# Designing a minibinder for a DUF2442 protein

The binder covers an arginine-rich surface of the DUF2442 domain-containing protein from Martelella sp. AD-3, formed by the N-terminal stretch, nearby loops and a few helical residues.

Target sequence: MVSVGRRVPRLAAVEPREGRKLFVRFDDGREKTVDLAPALESRRLYKPLREDDALFRSFRINEYRNAIEWNDALDFSAMWLEALPPSEFTNDDFHSTMERQDRSEP

Starting minibinder, 90 residues: GDKVLEEVSKEFEFEENGVKGKAVTYVNEAETKDGKKYLEVIQDVEYNGKIYQYAEVIKREDFKGVPLEEAIDILSKRMFIKFLIDLADQ

Folding the sequences together gives this model.
């Protein structure tokens, strides 16, 4: 048997922001705001979440806090949220400094 | 956090669309402070220069009487189907 030490990240809080952005806090205290728009675009099954603001905002953290869920058919894992880059912008508090992310996607 | 009772992992190689890939599955049996047992499943799929990650949490009772060495074979296939669906949906 090989000890893996790898655990599923767990969500403590998820709150909607503008557009398809979410504030995320993990059980270990890490916080970030992420933009789900590119991830939602990457799969056809997420089309309802791209097109319906109210549906997108209706998510709930699931029982084991390892994903957010919509209407039983759609979810988005905490592991994916953990991998997304943080959003560097807020509407009114940010002096615009643009840095390109020059990395391949996972 | 929760107490880890047992851990197993397993890997396999595959070929899809003429491109070789590798998947590693990890299964943990864990217990909440309340004594509720569950399985955590993670699969990392390396394919075409990218890593795809899948995770699931499952009630231990859904695999009642099944040791982790056997459960991982079932769960590995289940997680890999998620990858195949995503690949087709890109």
């Amino acid at each position: 048997m090989v000890s893996v030490g790898r655990r599923v990240p767990r969500l403590a809080a998820v709150e909607p922001r503008e557009g398809r952005k979410l504030f995320v806090r993990f059980d270990d205290g890490r916080e970030k705001t992420v933009d789900l728009a590119p991830a939602l675009e990457s799969r056809r099954l997420y089309k309802p979440l791209r097109e319906d603001d109210a549906l997108f905002r209706s998510f709930r953290i699931n029982e084991y806090r390892n994903a957010i869920e919509w209407n039983d058919a759609l979810d988005f894992s905490a592991m994916w949220l953990e991998a997304l880059p943080p959003s560097e912008f807020t509407n009114d508090d940010f002096h615009s400094t643009m840095e390109r992310q020059d990395r391949s996607e996972p | 956090g929760d107490k880890v009772l047992e851990e197993v992992s397993k890997e396999f190689e595959f070929e899809e669309n003429g491109v070789k890939g590798k998947a590693v599955t990890y299964v943990n049996e864990a217990e909440t402070k309340d004594g509720k047992k569950y399985l955590e499943v993670i699969q990392d799929v390396e394919y075409n220069g990218k890593i795809y990650q899948y995770a699931e949490v499952i009630k231990r009772e859904d695999f009642k009487g099944v040791p982790l060495e056997e459960a991982i074979d079932i769960l590995s296939k289940r997680m890999f189907i998620k990858f195949l669906i995503d690949l087709a949906d890109q």

All structures and binding effects here are computed, not measured. Edits are always to the binder, and each trial is built on and compared with the best design so far.

## Trial 1: I to L at position 42

What does moving a side-chain branch in strand 3 do?

Result: The variant comes out behind in the prediction and is dropped. I42 rests against target R6, R7, V8 and M79. Leucine may fit differently, but the variant cannot be placed reliably.

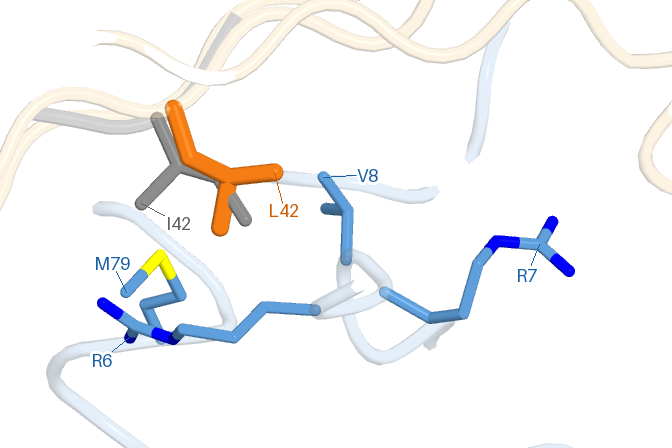
I to L at position 42, with the old side chain gray, the new orange, and target R6, R7, V8 and M79 blue. Throughout, dashed lines are the polar contacts of just the one model drawn; the text follows the consensus of the predictions, so the two can differ.

## Trial 2: E to L at position 7, D to W at position 89

What if acids in strand 1 and the helix become hydrophobic?

Result: The prediction puts the pair behind, with no dependable pose. E7 hydrogen-bonds to target S3 and G5, while D89 forms a salt bridge with target R44. Losing either set of polar contacts could be responsible.

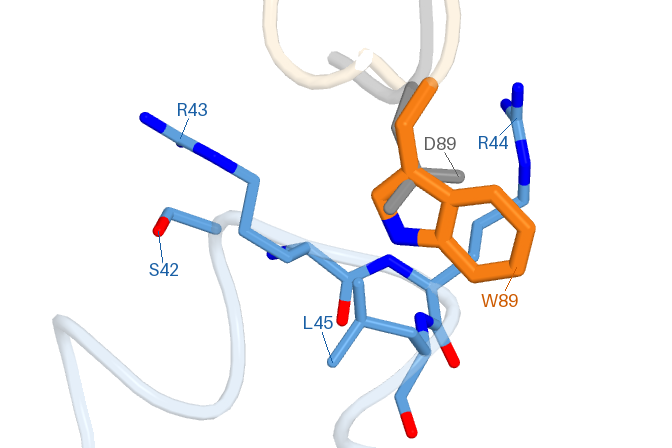
D to W at position 89, overlaid on the earlier pose, with target R43, R44 and L45.

## Trial 3: Y to T at position 26, I to F at position 42

What if strand 2 loses a ring and strand 3 gains one?

Result: The designs come out about level in the prediction, so the original stays. The pose shifts, and T26 loses tyrosine's packing against target V4 and R6, while F42 keeps isoleucine's partners.

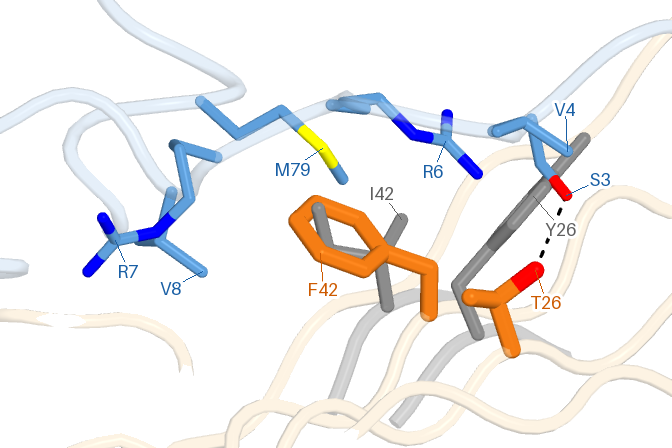
Y to T at position 26 and I to F at position 42, with target V4, R6, V8 and M79.

## Trial 4: K to I at position 36, D to E at position 86

How does removing a strand 3 charge combine with lengthening a helix acid?

Result: This variant falls behind in the prediction. K36 and D86 form salt bridges with target E63 and R43, respectively. Isoleucine cannot keep the first, a possible cause, though the new pose is uncertain.

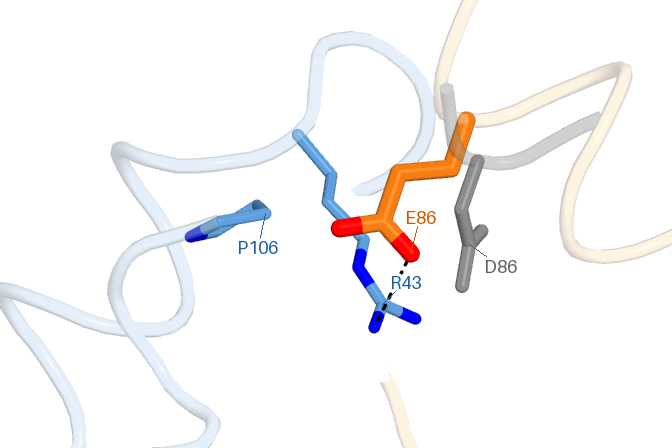
D to E at position 86, with target R43 and P106.

## Trial 5: Y to H at position 38

How does a smaller ring fare in strand 3?

Result: Histidine comes out far ahead in the prediction and is kept. Like tyrosine, it hydrogen-bonds to target R10 and lies against target Y64. Elsewhere, binder D2, V57 and K59 gain contacts with target R7, V8 and Y64, respectively, suggesting that the smaller ring lets the sheet settle better.

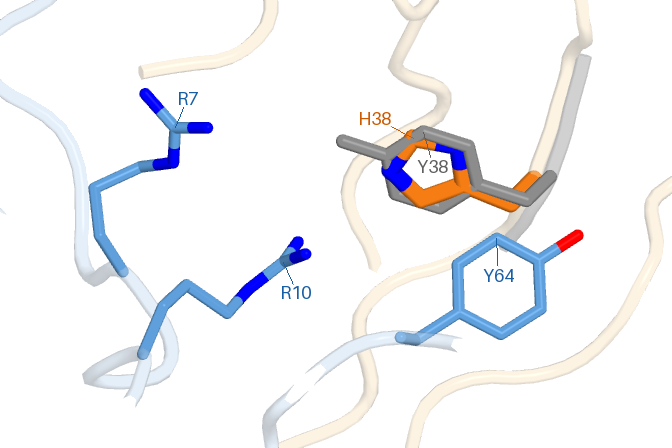
Y to H at position 38, with target R7, R10 and Y64.

## Trial 6: E to D at position 56

Does shortening an acid in strand 4 matter?

Result: The edit comes out ahead in the prediction and is carried forward. Both acids only graze target V8 and N66, so the contacts do not explain the gain.

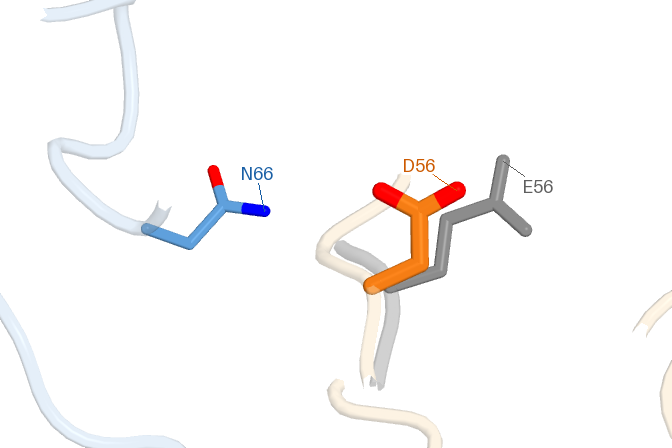
E to D at position 56, with target N66.

## Trial 7: G to M at position 1, Y to E at position 26, F to Y at position 63, D to E at position 86

What follows from editing loops, strand 2 and the helix together?

Result: The prediction places this set ahead, and all four edits stay. In a shifted pose, E26 forms a salt bridge and a backbone hydrogen bond with target R6, where tyrosine only packed. Binder M1 brushes target R7, and Y63 makes no lasting contact. E86 still pairs with target R43 but escapes the like charge of target E105. Better charge matching may help, though no edit is isolated.

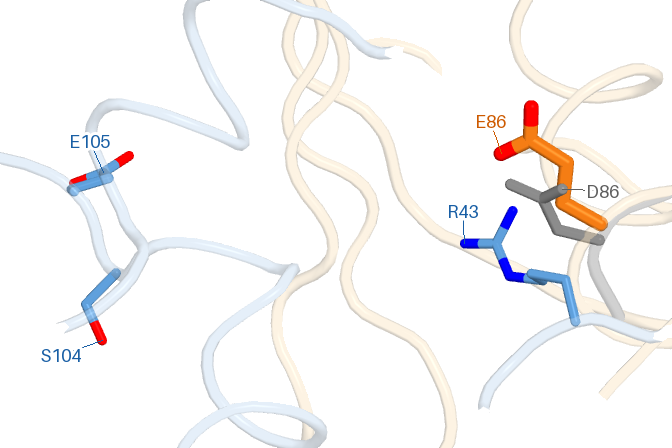
D to E at position 86, with target R43, S104 and E105.

## Trial 8: I to L at position 42, E to D at position 86

How does leucine fare in strand 3 now, with aspartate restored in the helix?

Result: Together they come out ahead in the prediction and are kept. L42 packs against target R6 and V8, giving up target R7 and M79. D86 retains the bridge to target R43, and D89 gains packing against target L45. Leucine alone lost in trial 1, so its effect may depend on the surrounding sequence.

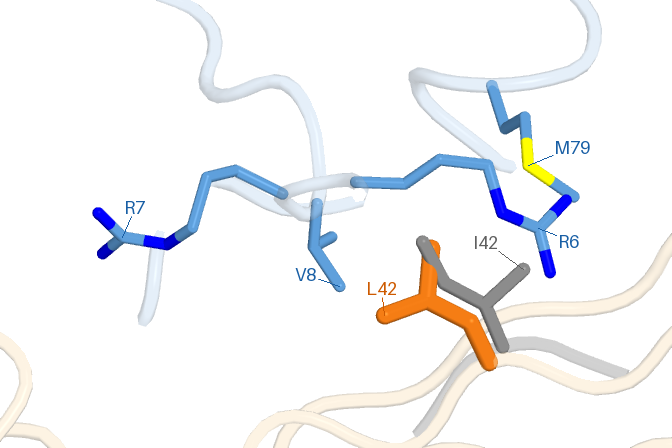
I to L at position 42, with target R6, R7, V8 and M79.

## Trial 9: E to R at position 7

What does reversing a strand 1 charge do?

Result: The prediction is essentially unchanged, and E7 stays. Packing moves from target V4 to G5. Neither side chain forms a salt bridge, which may explain the tolerance.

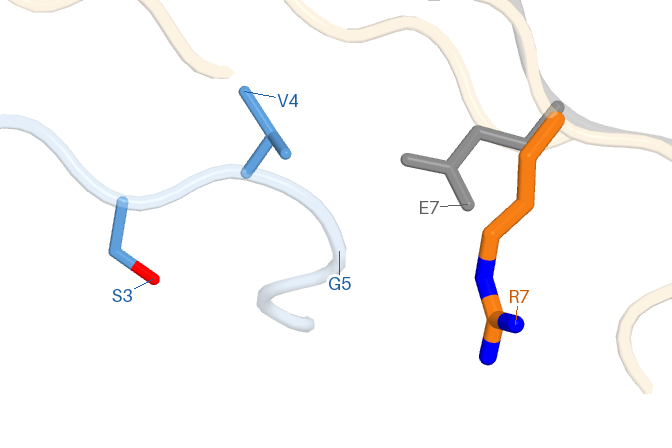
E to R at position 7, with target S3, V4 and G5.

## Trial 10: E to V at position 40

What if a strand 3 acid becomes small and hydrophobic?

Result: Valine comes out far behind in the prediction, without a reliable pose. E40 bridges target R7 and R10 and hydrogen-bonds to the backbone of target V8. Valine's side chain can do neither, which probably removes an anchor.

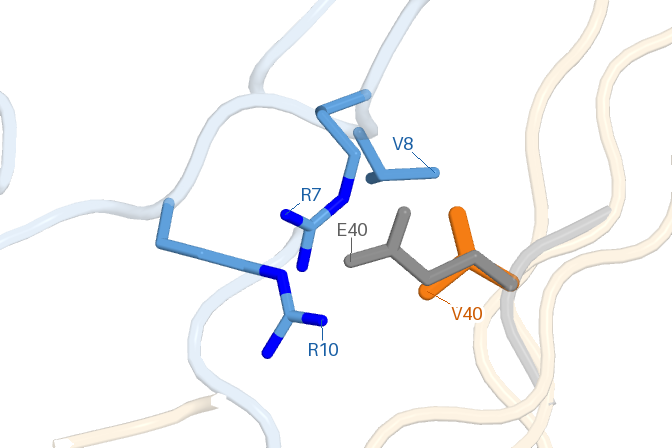
E to V at position 40, overlaid on the earlier pose, with target R7, V8 and R10.

## Trial 11: L to G at position 42, D to S at position 86

How do smaller residues fare in strand 3 and the helix?

Result: The pair lands far behind in the prediction, and its placement is uncertain. Glycine has no side chain to cover target R6 and V8, and serine has no charge to pair with target R43. Either loss could matter.

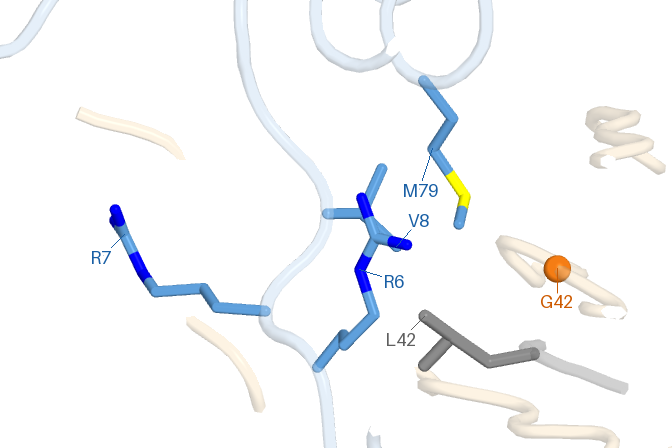
L to G at position 42, with target R6, R7, V8 and M79.

## Trial 12: K to E at position 36, E to I at position 40, Q to R at position 43, D to H at position 56

What does redistributing charge across strands 3 and 4 do?

Result: In the prediction, the variant is far behind and has no trustworthy pose. I40 cannot bridge target R7 and R10, and E36 may repel target E63, the former partner of K36. Q43 and D56 have only glancing contacts to lose.

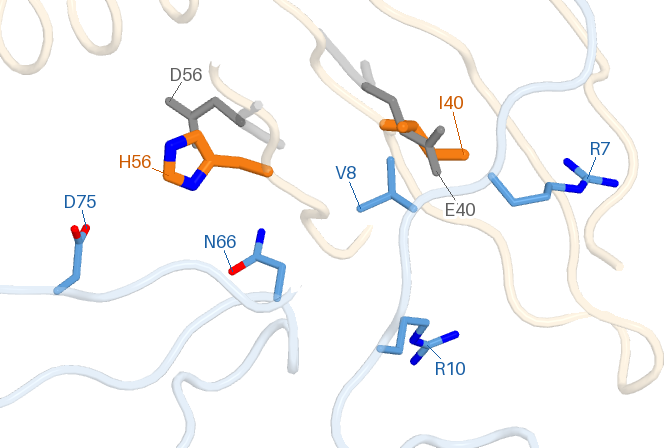
E to I at position 40 and D to H at position 56, with target R7, R10 and N66.

## Trial 13: A to L at position 55, V to W at position 57

What does extra bulk in strand 4 do?

Result: It puts the design far behind in the prediction. L55 keeps alanine's partners, target V8 and M79, while W57 leaves target V8 and reaches target A67, E69 and D75. The binder shifts, and its M1, D2 and V4 lose contacts with target R7. The bulk seems to displace the sheet.

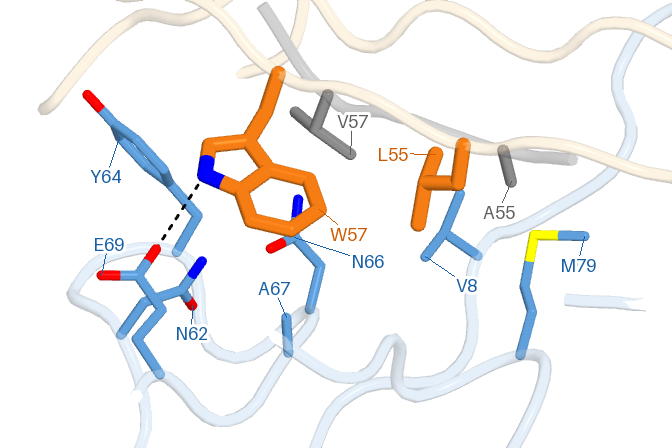
A to L at position 55 and V to W at position 57, with target V8, Y64, E69 and M79.

## Trial 14: L to F at position 42, D to E at position 86

How do larger residues of similar chemistry fare in strand 3 and the helix?

Result: They come out far behind in the prediction. F42 adds contact with target R7, but A55 loses target V8, and E86 bridges target R43 without packing against it. Both residues were tolerated in earlier combinations, so context probably matters.

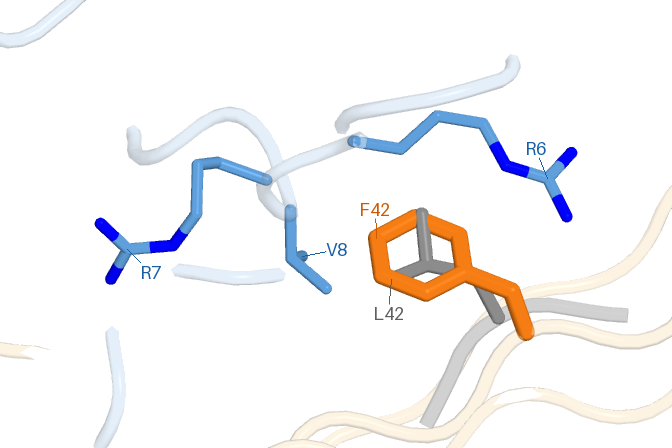
L to F at position 42, with target R6, R7 and V8.

## Trial 15: V to I at position 41, D to F at position 86

What if a strand 3 residue grows and a helix acid turns aromatic?

Result: The prediction leaves this pair behind. Either residue at position 41 scarcely meets target V8. In a shifted pose, F86 lies against target R43 and Q101, but the salt bridge disappears, as does binder Q90's contact with target R43. Packing may not compensate for the lost charge.

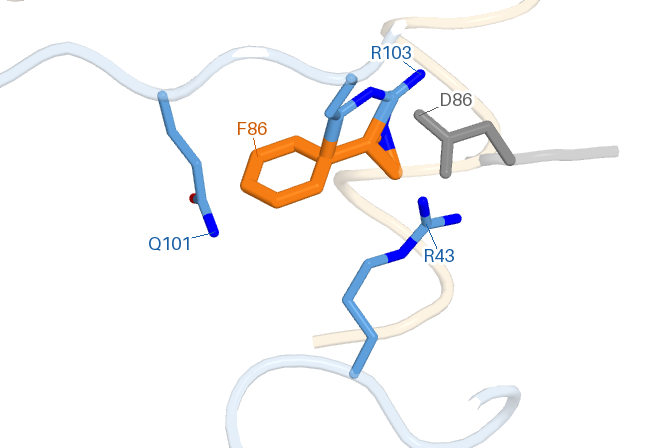
D to F at position 86, with target R43, Q101 and R103.

## Trial 16: K to A at position 37, E to Q at position 40

What happens when two strand 3 charges are neutralized?

Result: The variant comes out far behind in the prediction and cannot be placed with confidence. K37 only skims target Y64. Glutamine keeps the size of E40 but cannot form its salt bridges to target R7 and R10, the likelier cause.

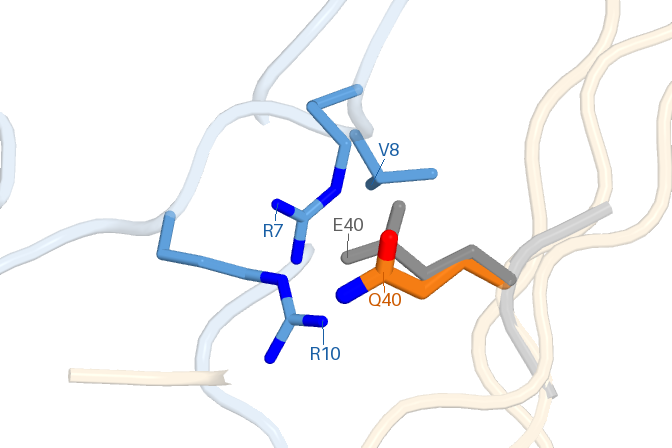
E to Q at position 40, overlaid on the earlier pose, with target R7, V8 and R10.

## Trial 17: L to V at position 5, E to L at position 7, H to V at position 38, L to E at position 42

What does rearranging polar and hydrophobic residues in strands 1 and 3 do?

Result: The set ends up far behind in the prediction, with its pose unresolved. L5 barely reaches target V2, and E7 rests against target V4. V38 cannot supply histidine's hydrogen bond to target R10, and E42 would put charge beside hydrophobic target V8; both may contribute.

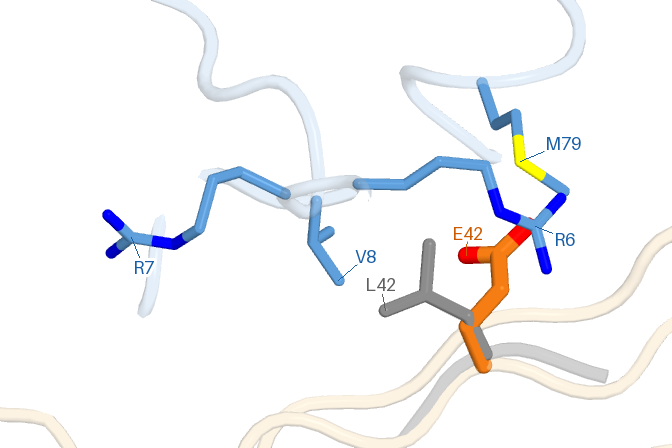
L to E at position 42, overlaid on the earlier pose, with target R6, V8 and M79.

## The final design

The best design overall comes from trial 8 and is far ahead of the start in the prediction. Its new residues are M1, E26, H38, L42, D56 and Y63.

Final sequence: MDKVLEEVSKEFEFEENGVKGKAVTEVNEAETKDGKKHLEVLQDVEYNGKIYQYADVIKREDYKGVPLEEAIDILSKRMFIKFLIDLADQ

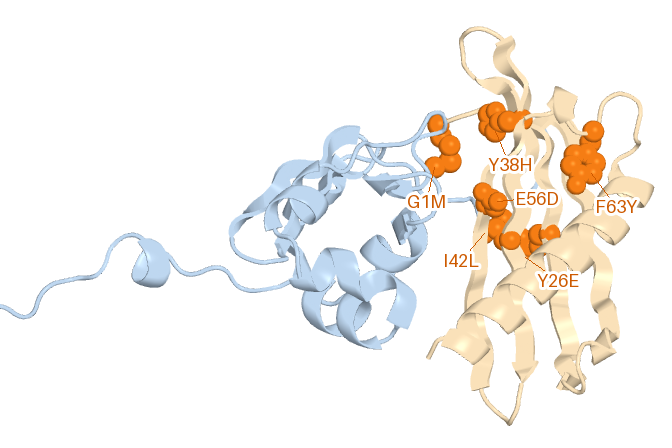
The final complex, with the target pale blue, the binder pale orange and side chains that differ from the start as orange spheres.

## What this target wants

The predictions favor acids facing the target's arginines: binder E40 against R7 and R10, binder E26 and D44 against R6, binder D86 against R43, and binder D89 against R44. Binder K36 complements target E63. Many of these positions change only alongside others, and D44 is untested, so their individual worth is inferred.

Beside target R10 and Y64, the predictions prefer histidine to tyrosine at position 38. Around target V8, they favor modest hydrophobic side chains, namely binder L42, A55 and V57. They argue against removing the charge at position 40, since every variant that does so falls far behind. More tentatively, they disfavor uncharged residues at 86 or 89, glycine or an acid at 42, and added bulk at 55 and 57 together.